The target is a GDSL esterase/lipase from Spermatophyta.

Target sequence: MARHGEVEAVSLLRGALFSVTIGSNDFINNYLTPIFSVPERATTPPVAFISAMIAKYRQQLTRLYLLDARKIVVANVGPIGCIPYQRETNPSAGTACAEFPNRLARAFNRRLRALVDELSAALPGSRFVYADVYRIFSDIIANYGSHGNVKKLIGLLERL

Starting minibinder sequence: GPEYVFFIVSDGKITPVRVTRKGDRLRFLFLDSPDGSKQLIFDVKKRRIVSYRLSEQDIFNLLIIIIAILE

All structures and changes in binding described here are computed, and none has been checked by experiment.

## Variant 1

Problem: What happens to predicted affinity when F7L and I65P enter the starting binder, the current lead?

Solution: It falls, and both are dropped. In the lead, F7 on the binder's first strand rests against target L13, A16 and F18, and its backbone hydrogen-bonds to target L17 and S19. Helical I65 meets target S19. The variant cannot be placed reliably, leaving the cause open.

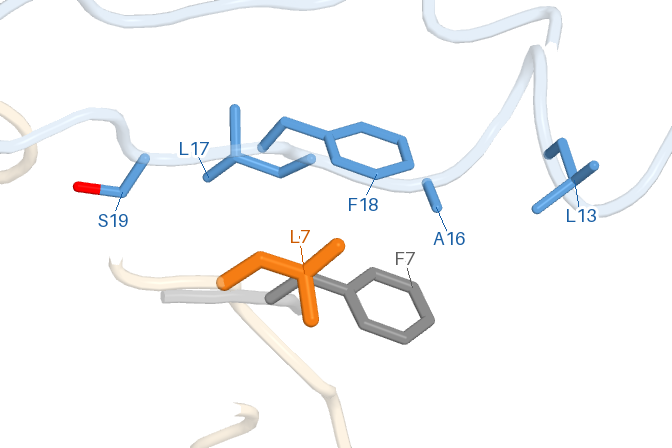
F7L beside target L13, A16, L17, F18 and S19, with the old side chain gray, the new orange and target residues blue. Throughout, dashed lines are the polar contacts of just the one model drawn; the text counts only contacts that most of the models share.

## Variant 2

Problem: Is the binder predicted to be worse than the current lead after D11S, R48Q and F60K?

Solution: No, it is about the same, and the lead stays. Serine at loop position 11 removes a negative charge near target D26. Meanwhile, binder position 48 loses target E158, and position 60 loses target F137 and L153. Relief of repulsion may offset these losses.

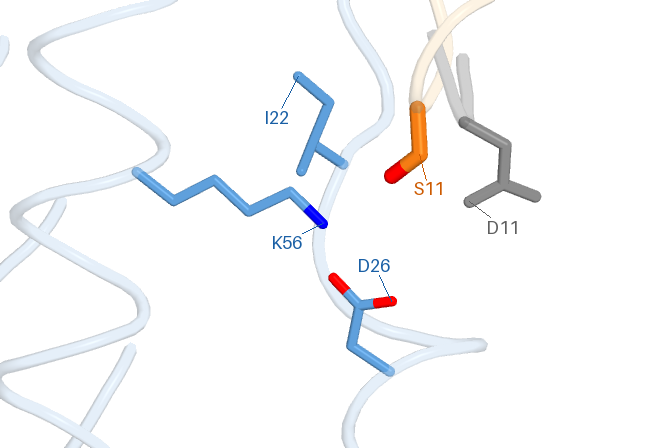
D11S with target I22, D26 and K56.

## Variant 3

Problem: Would F6I, F7N and E56I make a stronger or weaker candidate?

Solution: Weaker, the prediction suggests, so none is kept. The lead's F6 lies against target L17, and its helical E56 against target V150. The variant's placement is uncertain, but small, polar asparagine seems a poor substitute for F7 on a hydrophobic patch.

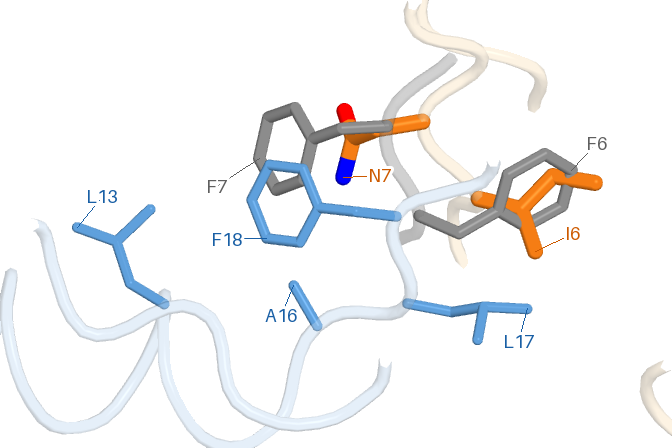
F7N and F6I near target L13, A16, L17 and F18.

## Variant 4

Problem: How does predicted affinity respond to F7L with A68V?

Solution: It falls, and the lead stands. Binder A68 sits against target V73, where valine would need more room. No dependable pose emerges. F7L recurs from variant 1, suggesting that leucine cannot cover the ring's patch, though it is not tested alone.

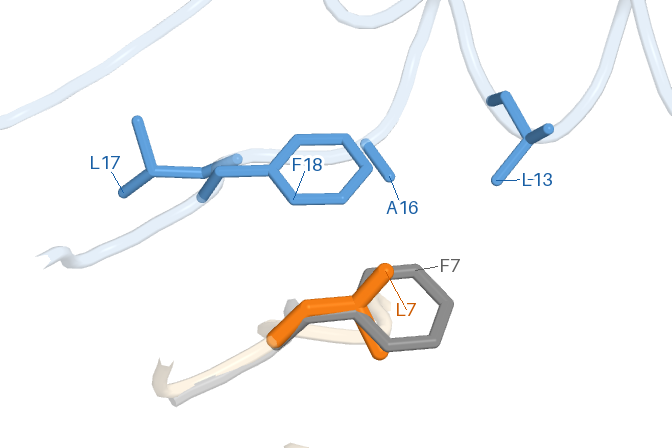
F7L among target L13, A16, L17 and F18.

## Variant 5

Problem: Do I64M and I65D leave the binder worse than the current lead?

Solution: Yes, it is predicted to bind worse, and both are discarded. The lead's helical isoleucines contact target V133 and S19, respectively. Burying aspartate's charge could be costly, but the variant's pose is too uncertain to tell.

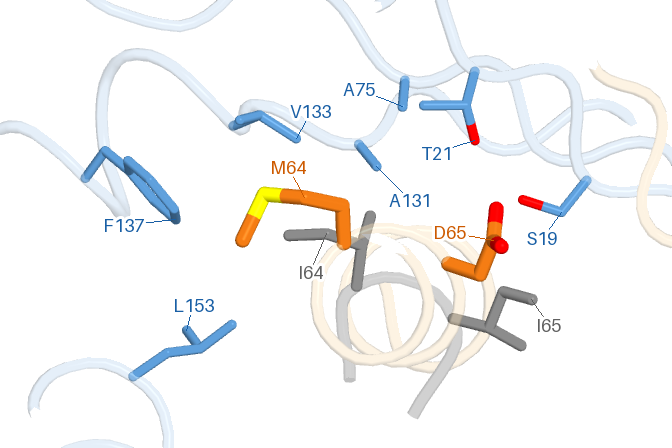
I64M and I65D laid onto the earlier design's pose, with target S19, T21, V133 and F137.

## Variant 6

Problem: Is a variant with F6W, R47Q and A68M a stronger or weaker candidate?

Solution: Neither; it is modelled as equivalent and is not adopted. W6 keeps the contact with target L17, M68 reaches target A131 instead of V73, and Q47 gives up only glancing contacts. Larger side chains appear to fit at binder positions 6 and 68, without evident gain.

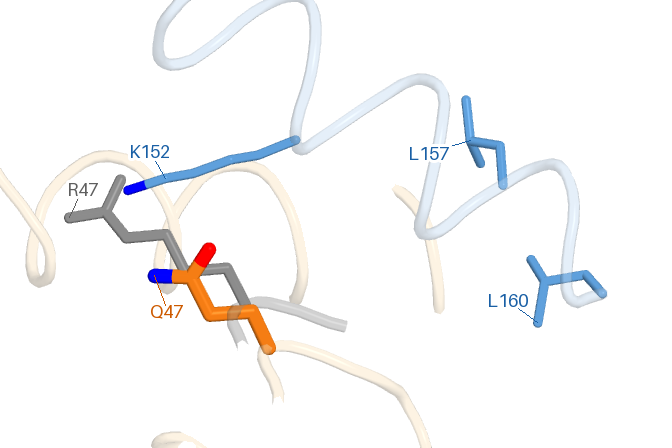
R47Q near target K152, L157 and L160.

## Variant 7

Problem: What do S10D and I67P do to predicted affinity?

Solution: It rises, and this variant becomes the current lead. Loop residue D10 grazes target G23 as well as T21. I67 only brushed target I136 and L157, whereas P67 settles against target L160. Binder D11 gains a salt bridge to target K56, while A68 leaves target V73. Proline usually disturbs helices, so a local adjustment may contribute, but neither replacement is isolated.

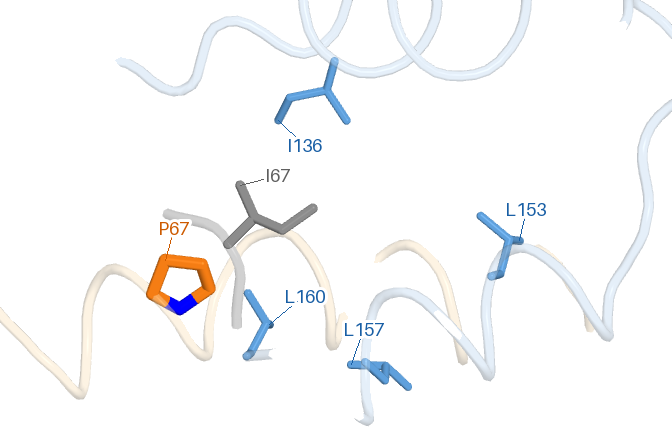
I67P with target I136, L153, L157 and L160.

## Variant 8

Problem: Does the binder fare worse than the current lead with F7M and R47Q?

Solution: Yes, predicted binding is far worse, and the lead is retained. The variant has no trustworthy pose. R47 only skims the target's C-terminus, and R47Q was tolerated in variant 6. Suspicion therefore falls on flexible methionine replacing the flat ring at binder position 7.

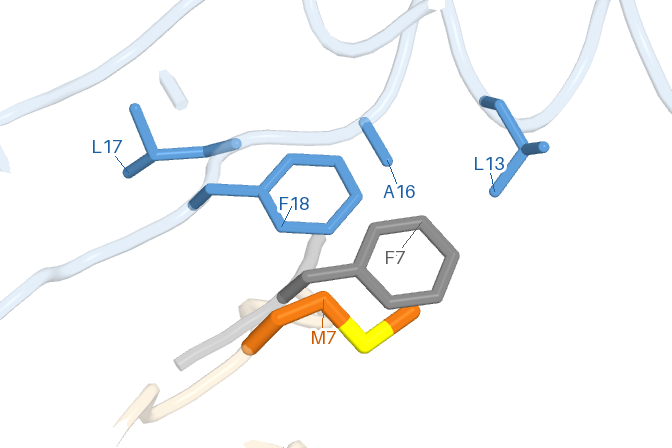
F7M beside target L13, A16, L17 and F18.

## Variant 9

Problem: Would D11N, I65P and P67R strengthen or weaken the candidate?

Solution: They strengthen it greatly in the prediction, giving a new lead. D11 was attracted to target K56 but lay near negatively charged target D26. Neutral N11 hydrogen-bonds to that lysine, plausibly keeping a partner without the repulsion. P65 retains target S19 but loses L17, and R67 retains target L160. The credit cannot be divided, though I65P evidently need not be ruinous.

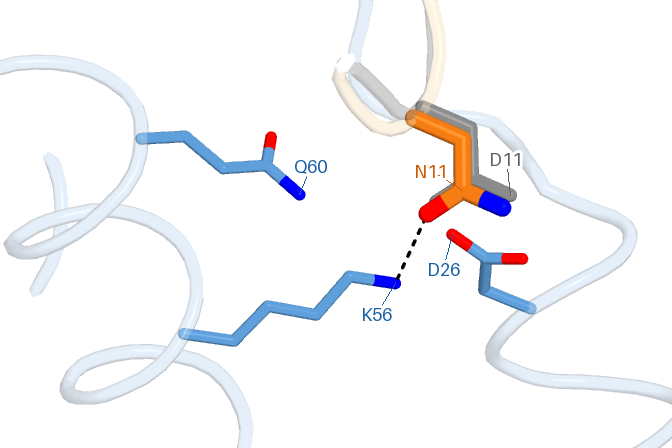
D11N with target D26, K56 and Q60.

## Variant 10

Problem: Where does predicted affinity go with N11Q, E56I and P65I?

Solution: It falls sharply, and all are rejected. The longer Q11 hydrogen-bonds to target D26 instead of K56. I56 keeps target V150 but loses N149, while I65 still meets target S19. The altered polar contacts may matter, as may removing the proline.

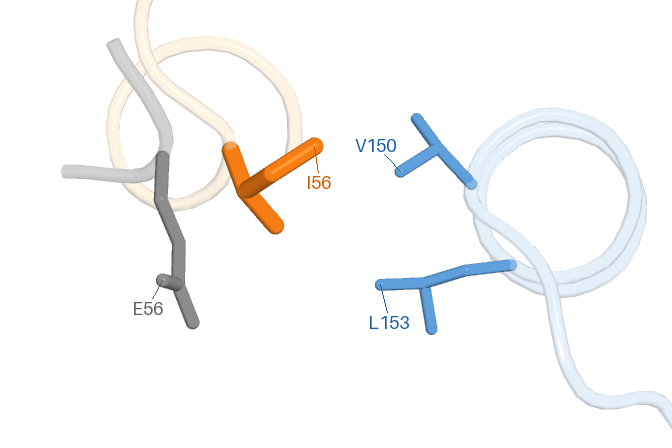
E56I near target V150 and L153, with the old binder laid onto the new pose.

## Variant 11

Problem: Is binding expected to be worse than the current lead's after F7L and V17I?

Solution: Yes, far worse, so the lead is unchanged. Binder V17, on the second strand, makes no lasting target contact, whereas F7 still covers target L13, A16 and F18. The variant cannot be positioned with confidence, and losing the ring is again the likelier cause.

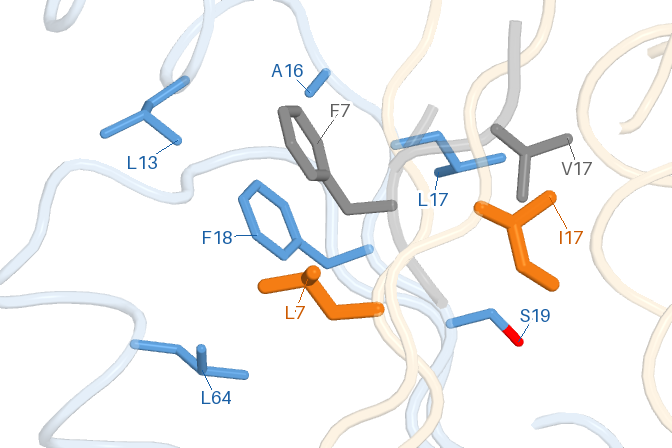
F7L and V17I with target L13, A16, L17, F18, S19 and L64.

## Variant 12

Problem: Do V9D and R21K give a stronger or weaker candidate?

Solution: Stronger, by prediction, and it becomes the current lead. V9 lay against target F18, V20 and L64 and paired with the backbone of target S19 and T21. D9 merely grazes target T21, and binder position 21 stays out of contact.

The pose shifts. Binder I8 takes over the backbone pairing of V9, F6 moves onto target L12, A16 and F18, and F7 now meets target S19. Binder Y4 extends the pairing at target L17, and P2 rests on that residue. Aspartate's aversion to a hydrophobic site may drive this change of strand register.

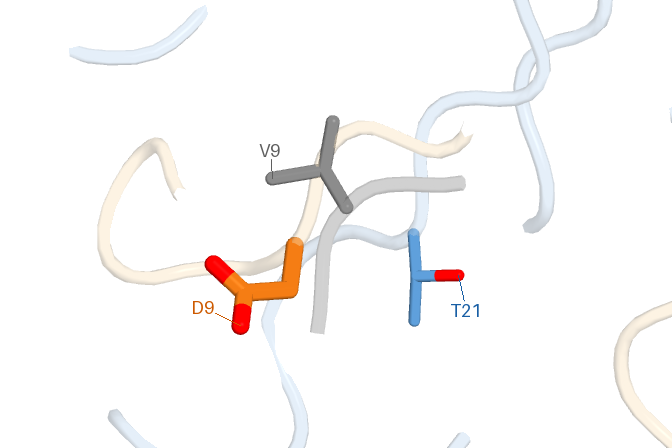
V9D near target T21, with the old binder laid onto the new pose.

## Variant 13

Problem: What becomes of predicted affinity with P2K, F6T and F7L?

Solution: It drops steeply, and none is carried forward. K2 loses target L17, and L7 only brushes target S19. T6 preserves the backbone hydrogen bonds and touches target F18, but no longer reaches target L12 or A16. Uncovering that hydrophobic patch probably contributes.

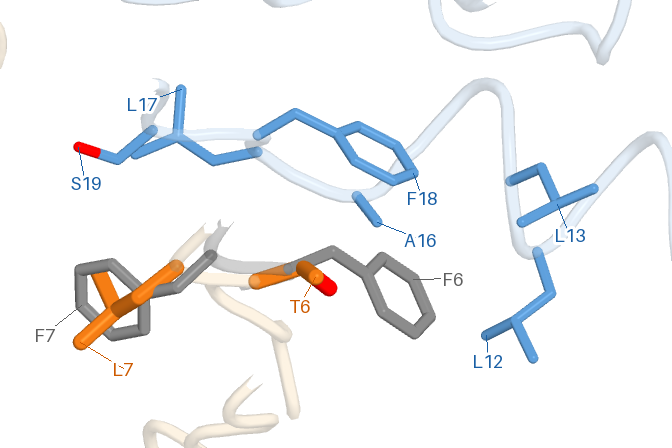
F6T and F7L with target L12, L13, A16, L17, F18 and S19.

## Variant 14

Problem: Do F6V and E56W make a worse binder than the current lead?

Solution: Yes, it is modelled as worse, and the lead holds. Like threonine, V6 keeps the strand pairing and target F18 but loses target L12 and A16. Binder position 56, previously out of contact, now reaches target L156. Hydrophobicity without reach seems insufficient at position 6.

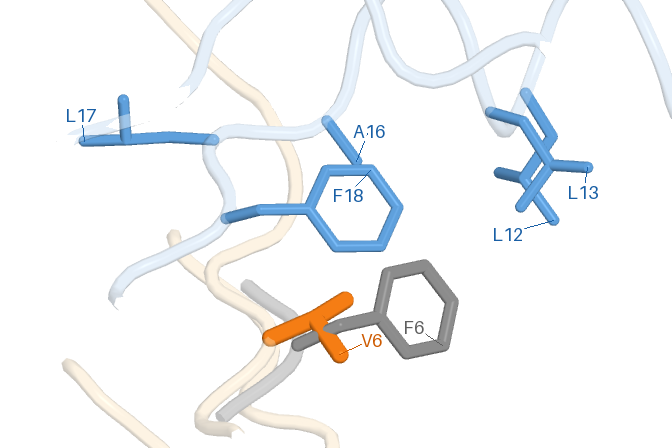
F6V among target L12, L13, A16, L17 and F18.

## Variant 15

Problem: Would F7L with Q39E be a stronger or weaker candidate?

Solution: Neither; the prediction is about level, and the lead remains. Binder position 39 stays clear of the target, and L7 loosens the contact with target S19. With F6 now covering the hydrophobic patch, the ring at position 7 appears dispensable.

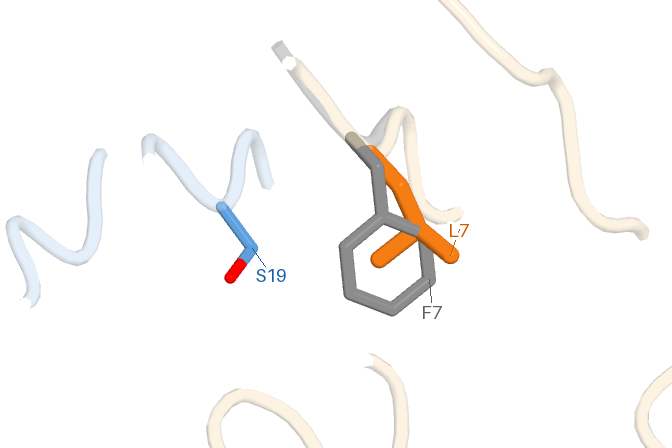
F7L beside target S19.

## Variant 16

Problem: How does predicted affinity change with F7L and E71Q?

Solution: It holds steady, and neither is kept. The binder's terminal residue has no persistent target contact in either form. L7 again skims target S19, while F6 adds target L13. This points to P2K, F6T or both as the cause of variant 13's decline.

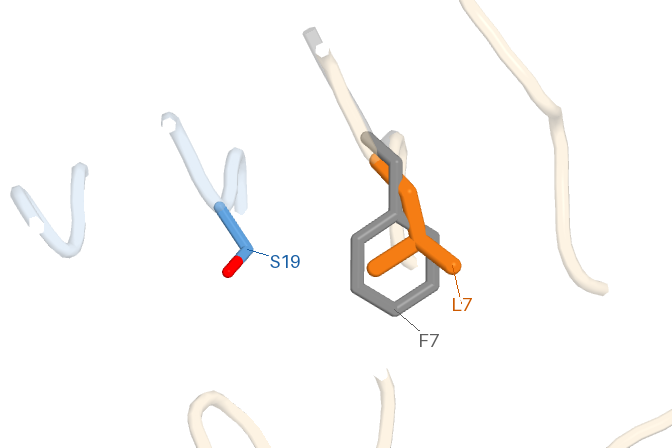
F7L next to target S19.

## What the target wants

The best design is variant 12, predicted to bind far better than the start. It carries V9D, S10D, D11N, R21K, I65P and I67R.

Final sequence: GPEYVFFIDDNGKITPVRVTKKGDRLRFLFLDSPDGSKQLIFDVKKRRIVSYRLSEQDIFNLLIPIRAILE

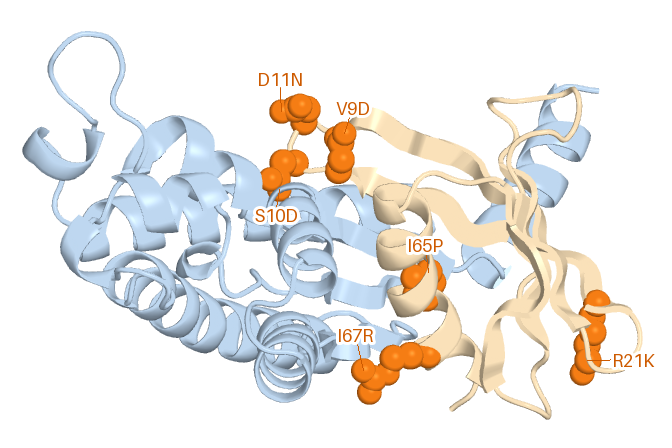
The whole final complex, with the target pale blue, the binder pale orange and side chains that differ from the start as orange spheres.

The predictions favor a binder strand paired with target L17, S19 and T21, here through Y4, F6 and I8. Above all, they favor an aromatic ring on the patch around target A16 and F18, supplied first by F7 and finally by F6. Every variant that removes this ring fares worse, although always with other replacements present.

Hydrophobic I8 covers target V20 and L64, while D10 hydrogen-bonds to target Y57 and the backbone of target G23 and N25. On the binder's helix, F60 meets target F137 and L153, I64 meets target V133, and I69 meets target L17, though the need for each is unproven.

The models argue against a smaller or polar side chain on the aromatic patch and, more tentatively, against negative charge near target D26. Which binder position fills each role depends on the strand register, so a replacement is best judged by the surface it faces.